Researcher: The target is a pentacotripeptide-repeat region of a plant PRORP domain-containing protein: MISGLATSGDLDAARRVFEQMQTRNVVSWTAMINAYVRNERAQEAFELFQRMHLDNVRPNESTLVSLLQAFKNWEA

The starting nanobody, numbered sequentially rather than by an antibody scheme, is: QVQLVESGGGLVQAGGSLRLSCAASGLTDSIVIMGWFRQAPGKEREFVAAIADTGGTLYADSVKGRFTISRDNSKNTQYLQMNSLKPEDTAVYYCAALAVRRSPSPRPVTYWGQGTQVTVSS

The predicted pose of the binder on its target:
């Protein structure tokens, strides 16, 4: 769902689906973060990660891989 | 604000071991990921290892099985145990941290140490 829209290049549609969900779990947070990382939108990925953290949703390995990819390339 | 201070670098013979430390001070409760990058002369900086506040770890392929990252939350310090060192590991090693600032609104911030030299001689 979110991953399918992001893969097709419709990142705005993926974000809209994400924002309309009544509950978000580690899978939905990670899918949206990964979508931003794949589209070279590291700042948005980090902003979603901070929302995930504030909602007390624990990142999984896929989340960490995405964030670390964004992290290693996030230089000004 | 977070400040990071590396220590433990130095000169070691190939096959030897070193343990790097990175102590964090300041708003350390906001740190969610700590890690290490390295840069050899004439090369681009590369990722080495990272550890999340939840305990998850990630390693570059070139160091898997030889390097171990760990974290002591009581001391706000992370460690990089480097075993079976090779001359190719020679570099300046930088501690890095990803933190979440809460004010005025939540946002991520990245902090970097000043680096510590590791030299592995043949």
């Amino acid at each position: 769902m979110i991953s399918g829209l992001a893969t097709s290049g419709d990142l705005d549609a993926a974000r809209r689906v994400f924002e309309q969900m009544q509950t978000r779990n580690v899978v939905s947070w990670t899918a949206m973060i990964n979508a931003y990382v794949r589209n070279e939108r590291a700042q948005e990925a980090f902003e979603l990660f901070q929302r995930m953290h504030l909602d007390n949703v624990r990142p999984n390995e896929s989340t960490l891989v995405s964030l670390l990819q964004a992290f290693k390339n996030w230089e000004a | 604000q977070v400040q990071l201070v590396e220590s433990g670098g130095g000169l070691v013979q190939a096959g030897g071991s070193l343990r790097l430390s990175c102590a964090a001070s300041g708003l350390t409760d906001s740190i969610v990921i700590m890690g290490w990058f390295r840069q050899a002369p004439g090369k681009e900086r590369e990722f080495v290892a990272a550890i999340a506040d939840t305990g998850g770890t990630l390693y570059a392929d070139s160091v898997k099985g030889r390097f171990t990252i760990s974290r002591d939350n009581s001391k706000n310090t992370q460690y990089l145990q480097m075993n079976s060192l090779k001359p190719e590991d020679t570099a300046v090693y930088y501690c890095a941290a990803l933190a979440v600032r809460r004010s005025p609104s939540p946002r991520p911030v990245t902090y970097w140490g000043q680096g510590t030299q590791v030299t592995v001689s043949s």

How does it sit?

Modeller: Against a largely hydrophobic, helical surface. Binder I33, A52 and L58 cover target L64, V65, L67 and L68, while binder F37, A96, L98 and T110 surround target F71. In CDR3, the backbone of P106 and R107 hydrogen-bonds to target Q50. All structures and binding effects here are computed, with none tested experimentally.

Researcher: True or false: P108W+T110I would outperform this starting reference.

Modeller: False, it is predicted to underperform. Binder P108 rests against target F46, E47 and Q50, and binder T110 against target F71 and W74. The mutant cannot be placed reliably, and either substitution could be responsible.

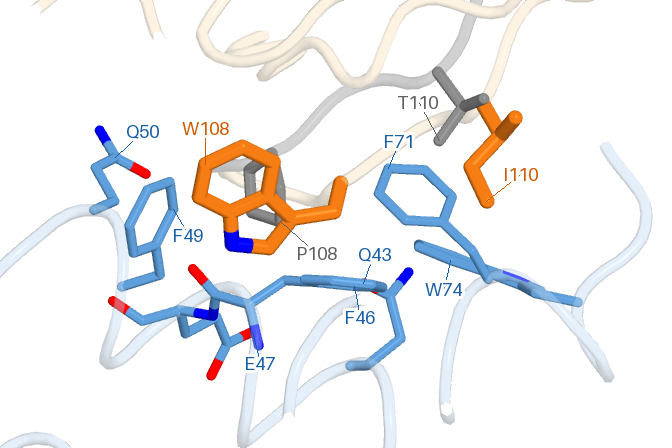
P108W+T110I near target F46, Q50 and W74, with old side chains gray, new ones orange and target residues blue. In every panel, a dashed line is a polar contact in that particular model; the text counts only contacts that most of the models share.

Researcher: Sort A97I+R107Q: stronger binder, weaker binder or no change?

Modeller: Weaker, by prediction. Binder A97 grazes target F71, and binder R107 bonds to target Q50 through its backbone. Glutamine could keep that bond, but without a dependable pose the cause is unclear.

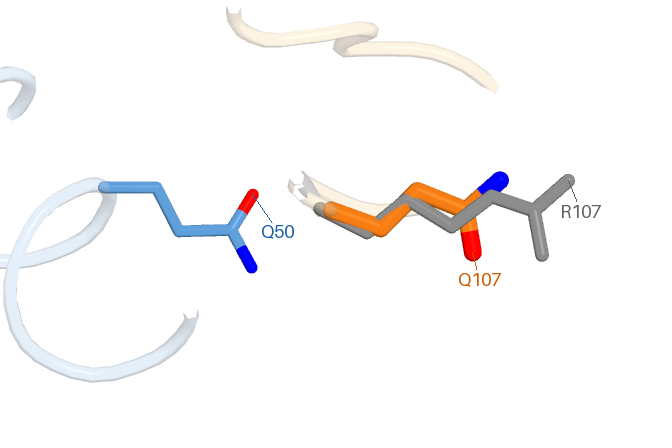
R107Q laid onto the earlier pose, beside target Q50.

Researcher: Does P106A do anything to binding?

Modeller: Yes, it strengthens predicted binding and becomes the reference. Alanine gives up proline's packing against target Q50 and L54 but keeps the backbone hydrogen bond to Q50, and binder R101 adds another. Removing the ring may let the loop settle better.

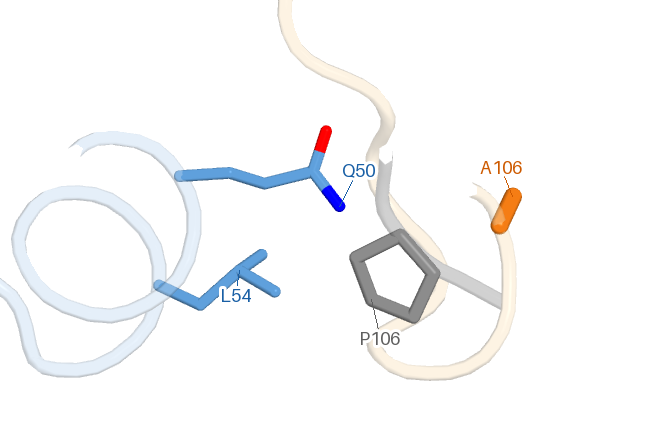
P106A beside target Q50 and L54.

Researcher: Explain briefly how L58Y+S103A changes binding.

Modeller: It erodes modelled binding. The pose changes, and binder position 58 leaves target L68 and K72 for R58, P59 and L64. Binder position 103 loses its faint contact with target Q50 and L54.

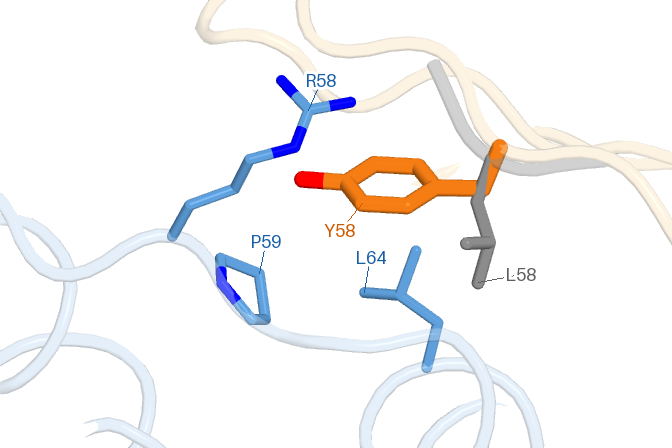
L58Y near target R58, P59 and L64, with the old binder laid onto the new pose.

Researcher: True or false: T110P would beat the reference.

Modeller: False, it is expected to bind more weakly. Both residues lie against target W74, so the contacts don't explain it. Proline may constrain this part of CDR3 unfavorably.

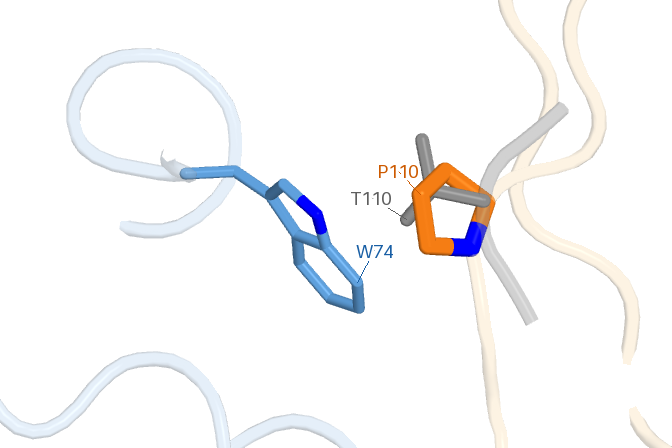
T110P beside target W74.

Researcher: Is I33Y+R107E stronger, weaker or unchanged?

Modeller: Far weaker in the prediction, with no trustworthy pose. In CDR1, I33 nestles against target L67, L68 and F71, where tyrosine may be too bulky. Binder R107 skims target Q43, E47 and Q50, so glutamate might be repelled by E47.

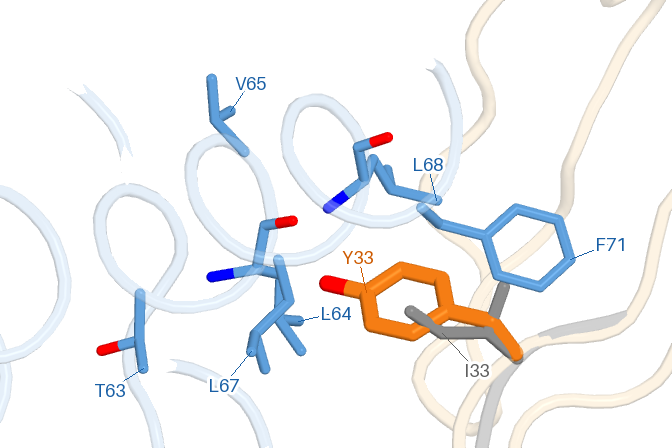
I33Y laid onto the earlier pose, near target L67, L68 and F71.

Researcher: Does T54V affect binding at all?

Modeller: Not really, it is predicted to be neutral. Threonine in CDR2 only brushes target L64. Valine packs against it without evident benefit, so the reference stays.

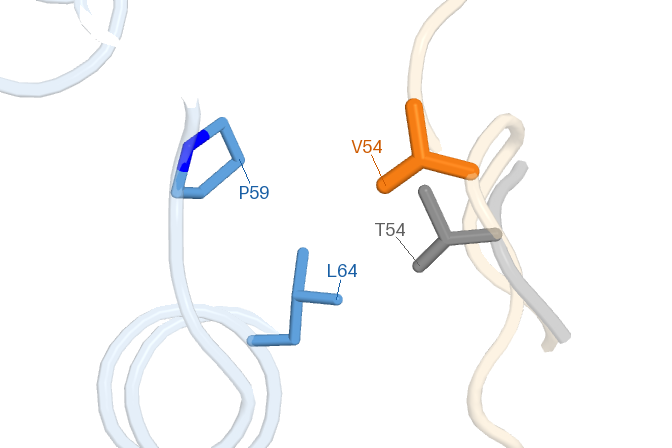
T54V near target P59 and L64.

Researcher: How does I33E+G35L change binding?

Modeller: It sharply erodes predicted binding, leaving no reliable pose. Glutamate would bring charge to the hydrophobic target patch that binder I33 covers, and leucine adds bulk where binder G35 just reaches target F71. Either could hurt.

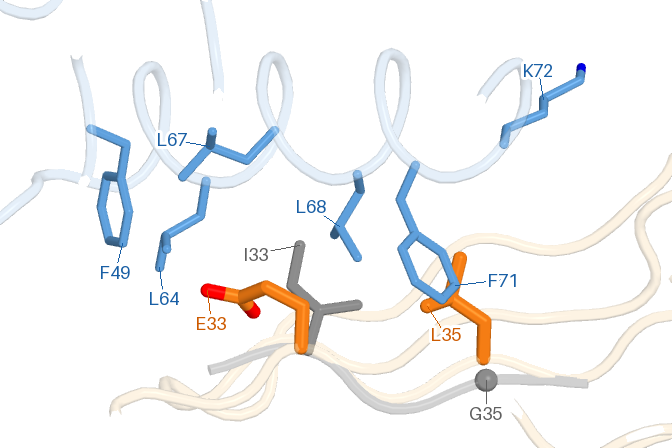
I33E+G35L laid onto the earlier pose, near target L67, L68 and F71.

Researcher: True or false: A52T would outperform the reference.

Modeller: False, it is predicted to fall far short. In CDR2, A52 lightly touches target L64 and L68, whereas the mutant has no convincing placement. There may be little room beyond a methyl group.

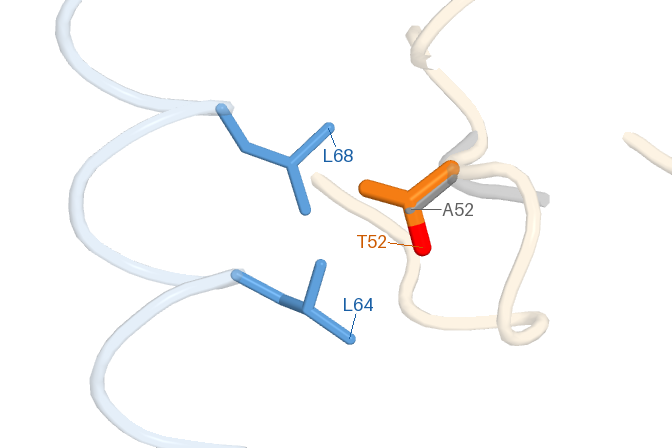
A52T laid onto the earlier pose, beside target L64 and L68.

Researcher: Sort L58Y alone: stronger, weaker or no change?

Modeller: Much weaker, as modelled. The binder again changes pose, with tyrosine meeting target R58, P59 and L64 instead of L68 and K72. That rearrangement therefore doesn't need S103A, and leucine probably fits the original site better.

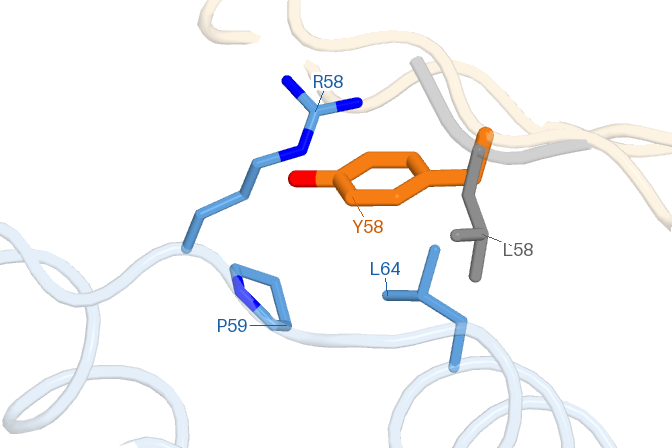
L58Y near target R58, P59 and L64, with the old binder superimposed on the new pose.

Researcher: Does A52V+R107Q do anything to binding?

Modeller: Yes, it greatly weakens predicted binding. Both original residues make only glancing contacts, and the mutant cannot be positioned with confidence. Valine branches like threonine, so crowding at binder position 52 is plausible, though this pair doesn't isolate it.

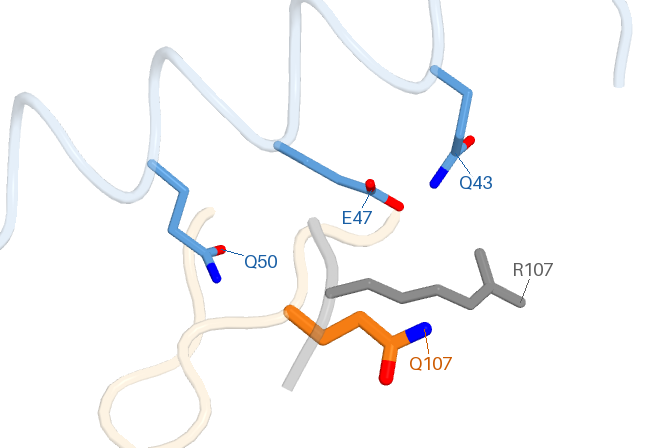
R107Q laid onto the earlier pose, near target Q43, E47 and Q50.

Researcher: Explain what L58E does to binding.

Modeller: It erodes computed binding. The pose shifts, taking this residue from target L68 and K72 to N60, E61 and L64. Glutamate hydrogen-bonds to the backbone of target E61 but sits near its negative charge. Despite new packing elsewhere, binder F37 loses target F71, and binder A106 loses its bond to target Q50.

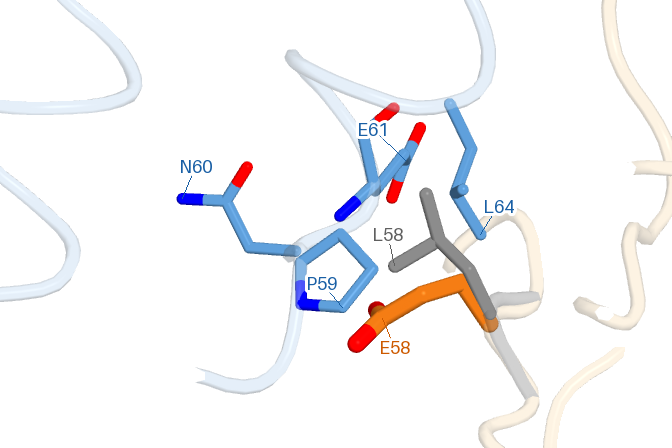
L58E near target N60, E61 and L64, with the old binder laid onto the new pose.

Researcher: True or false: G56F would bind better than the reference.

Modeller: False, predicted binding is far worse. In CDR2, G56 grazes target L68, while phenylalanine reaches target R58 and P59 in a shifted pose. Binder V100 trades target Q50 and H53 for F46, and binder R101 loses its bond to Q50. Accommodating the ring seems to disturb CDR3's hold.

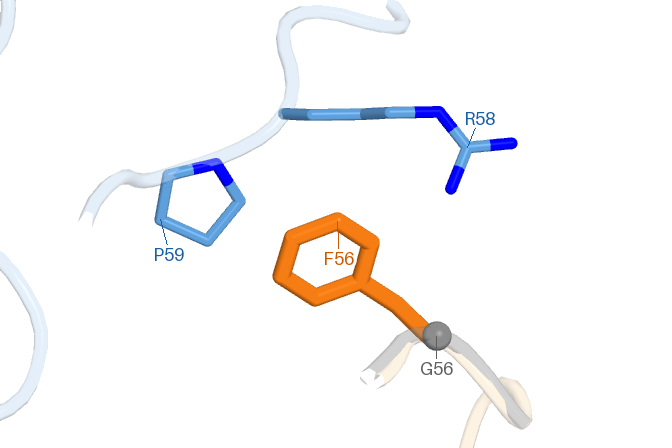
G56F near target R58 and P59, with the old binder laid onto the new pose.

Researcher: Where does R102K fall: stronger, weaker or unchanged?

Modeller: Unchanged in the prediction, so it isn't kept. Both side chains are positively charged, and neither does more than brush target L54 from CDR3.

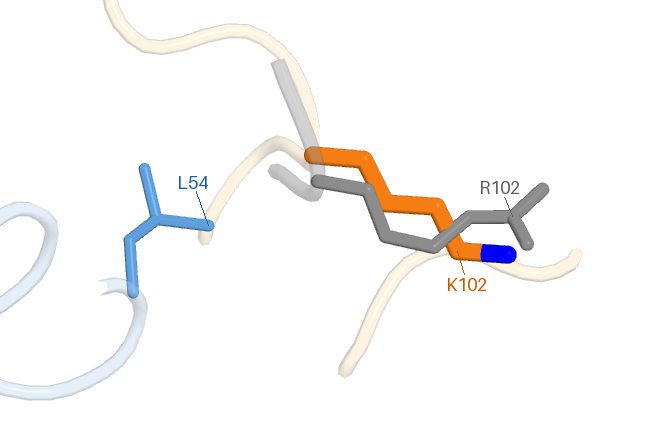
R102K beside target L54.

Researcher: Does G35A+P108T affect binding?

Modeller: Yes, modelled binding is much weaker, with no dependable pose. Alanine adds bulk near target F71, and threonine replaces the ring lying against target F46, E47 and Q50. Their effects can't be separated.

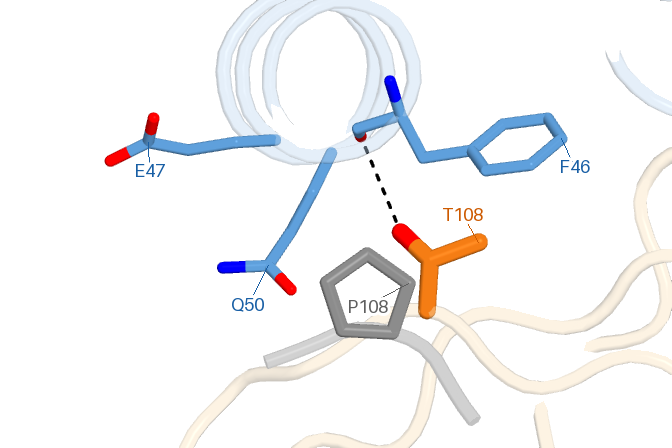
P108T near target F46, E47 and Q50.

Researcher: How does A52D change binding?

Modeller: It severely erodes predicted binding. Alanine's light contact with target L64 and L68 disappears, and aspartate finds no steady partner in a different pose. As with threonine, a larger, more polar residue seems ill suited beside these leucines.

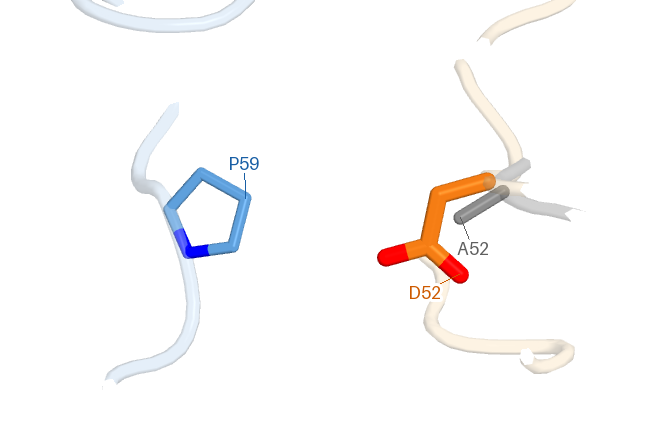
A52D and target P59, with the old binder laid onto the new pose.

Researcher: True or false: T54V+V100I would outperform the reference.

Modeller: True, it is predicted to, and both substitutions carry forward. Binder V54 packs against target L64, while I100 in CDR3 keeps valine's contacts with target Q50 and H53 but loses F49. Since T54V alone is neutral, V100I probably contributes, by itself or in combination, though the contacts don't show how.

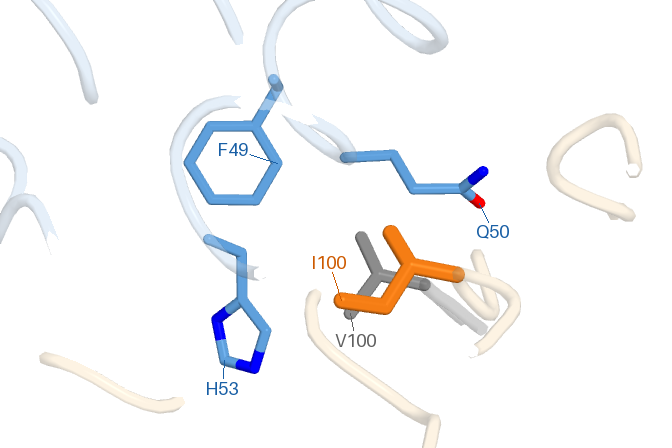
V100I near target F49, Q50 and H53.

Researcher: Sort I33V: stronger, weaker or no change?

Modeller: Stronger by prediction, making it the reference. Valine keeps isoleucine's contacts with target L67, L68 and F71, and binder framework residues F37 and W112 gain packing against target W74. The smaller hydrophobic side chain may let the surfaces close together.

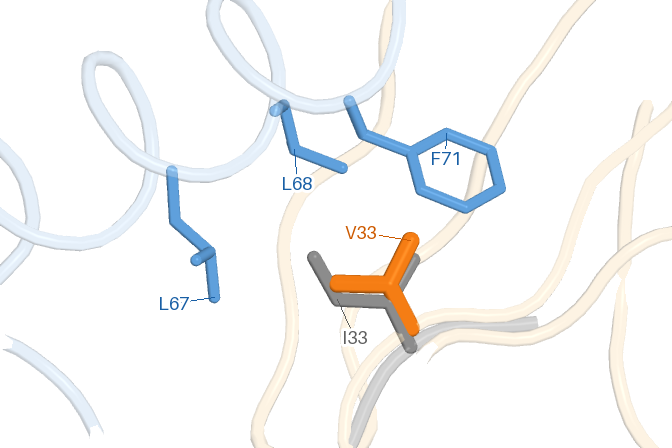
I33V beside target L67, L68 and F71.

Researcher: Does V33P+A50V do anything to binding?

Modeller: Yes, it greatly weakens predicted binding, and no reliable pose emerges. Binder V33 and A50 both contact target F71. Proline might distort the backbone, or valine at position 50 might crowd that ring.

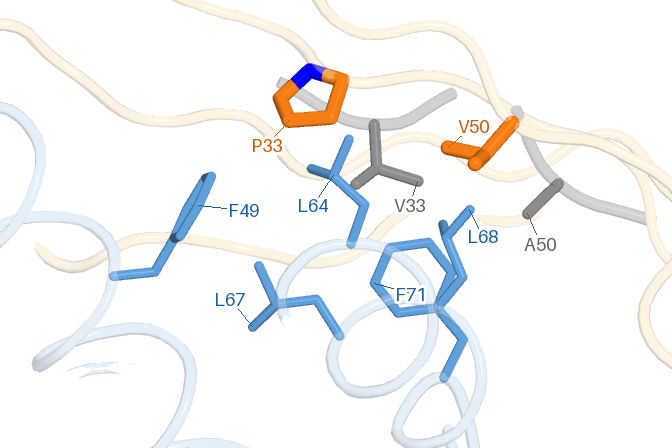
V33P+A50V near target L67, L68 and F71.

Researcher: Which design is best overall?

Modeller: The one carrying I33V+T54V+V100I+P106A: QVQLVESGGGLVQAGGSLRLSCAASGLTDSIVVMGWFRQAPGKEREFVAAIADVGGTLYADSVKGRFTISRDNSKNTQYLQMNSLKPEDTAVYYCAALAIRRSPSARPVTYWGQGTQVTVSS

Its predicted binding is far better than the starting design's, with moderate confidence in the interface.

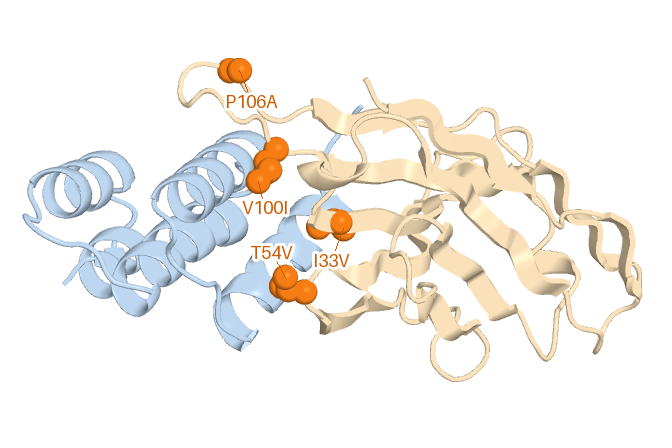
The final complex, with the target pale blue, the binder pale orange and the substituted side chains as orange spheres.

Researcher: What does this target want from a binder?

Modeller: The predictions favor compact hydrophobic residues over target L67, L68 and F71, namely binder V33, A50 and L58, with a small alanine at 52. Aromatic binder F37 and W112 meet target W74, while binder L98 and P108 cover target F46. In CDR3, they favor I100 against target Q50 and H53, and alanine at 106, whose backbone joins that of R101 in bonding to Q50. Binder R107 forms a salt bridge with target E47, though its value is never isolated.

They disfavor larger or charged residues at binder position 52, phenylalanine at 56, tyrosine or glutamate at 58, and proline at 110. Bulk, charge or proline at 33, and replacing G35 or P108, also look unfavorable, but that evidence comes only from paired substitutions.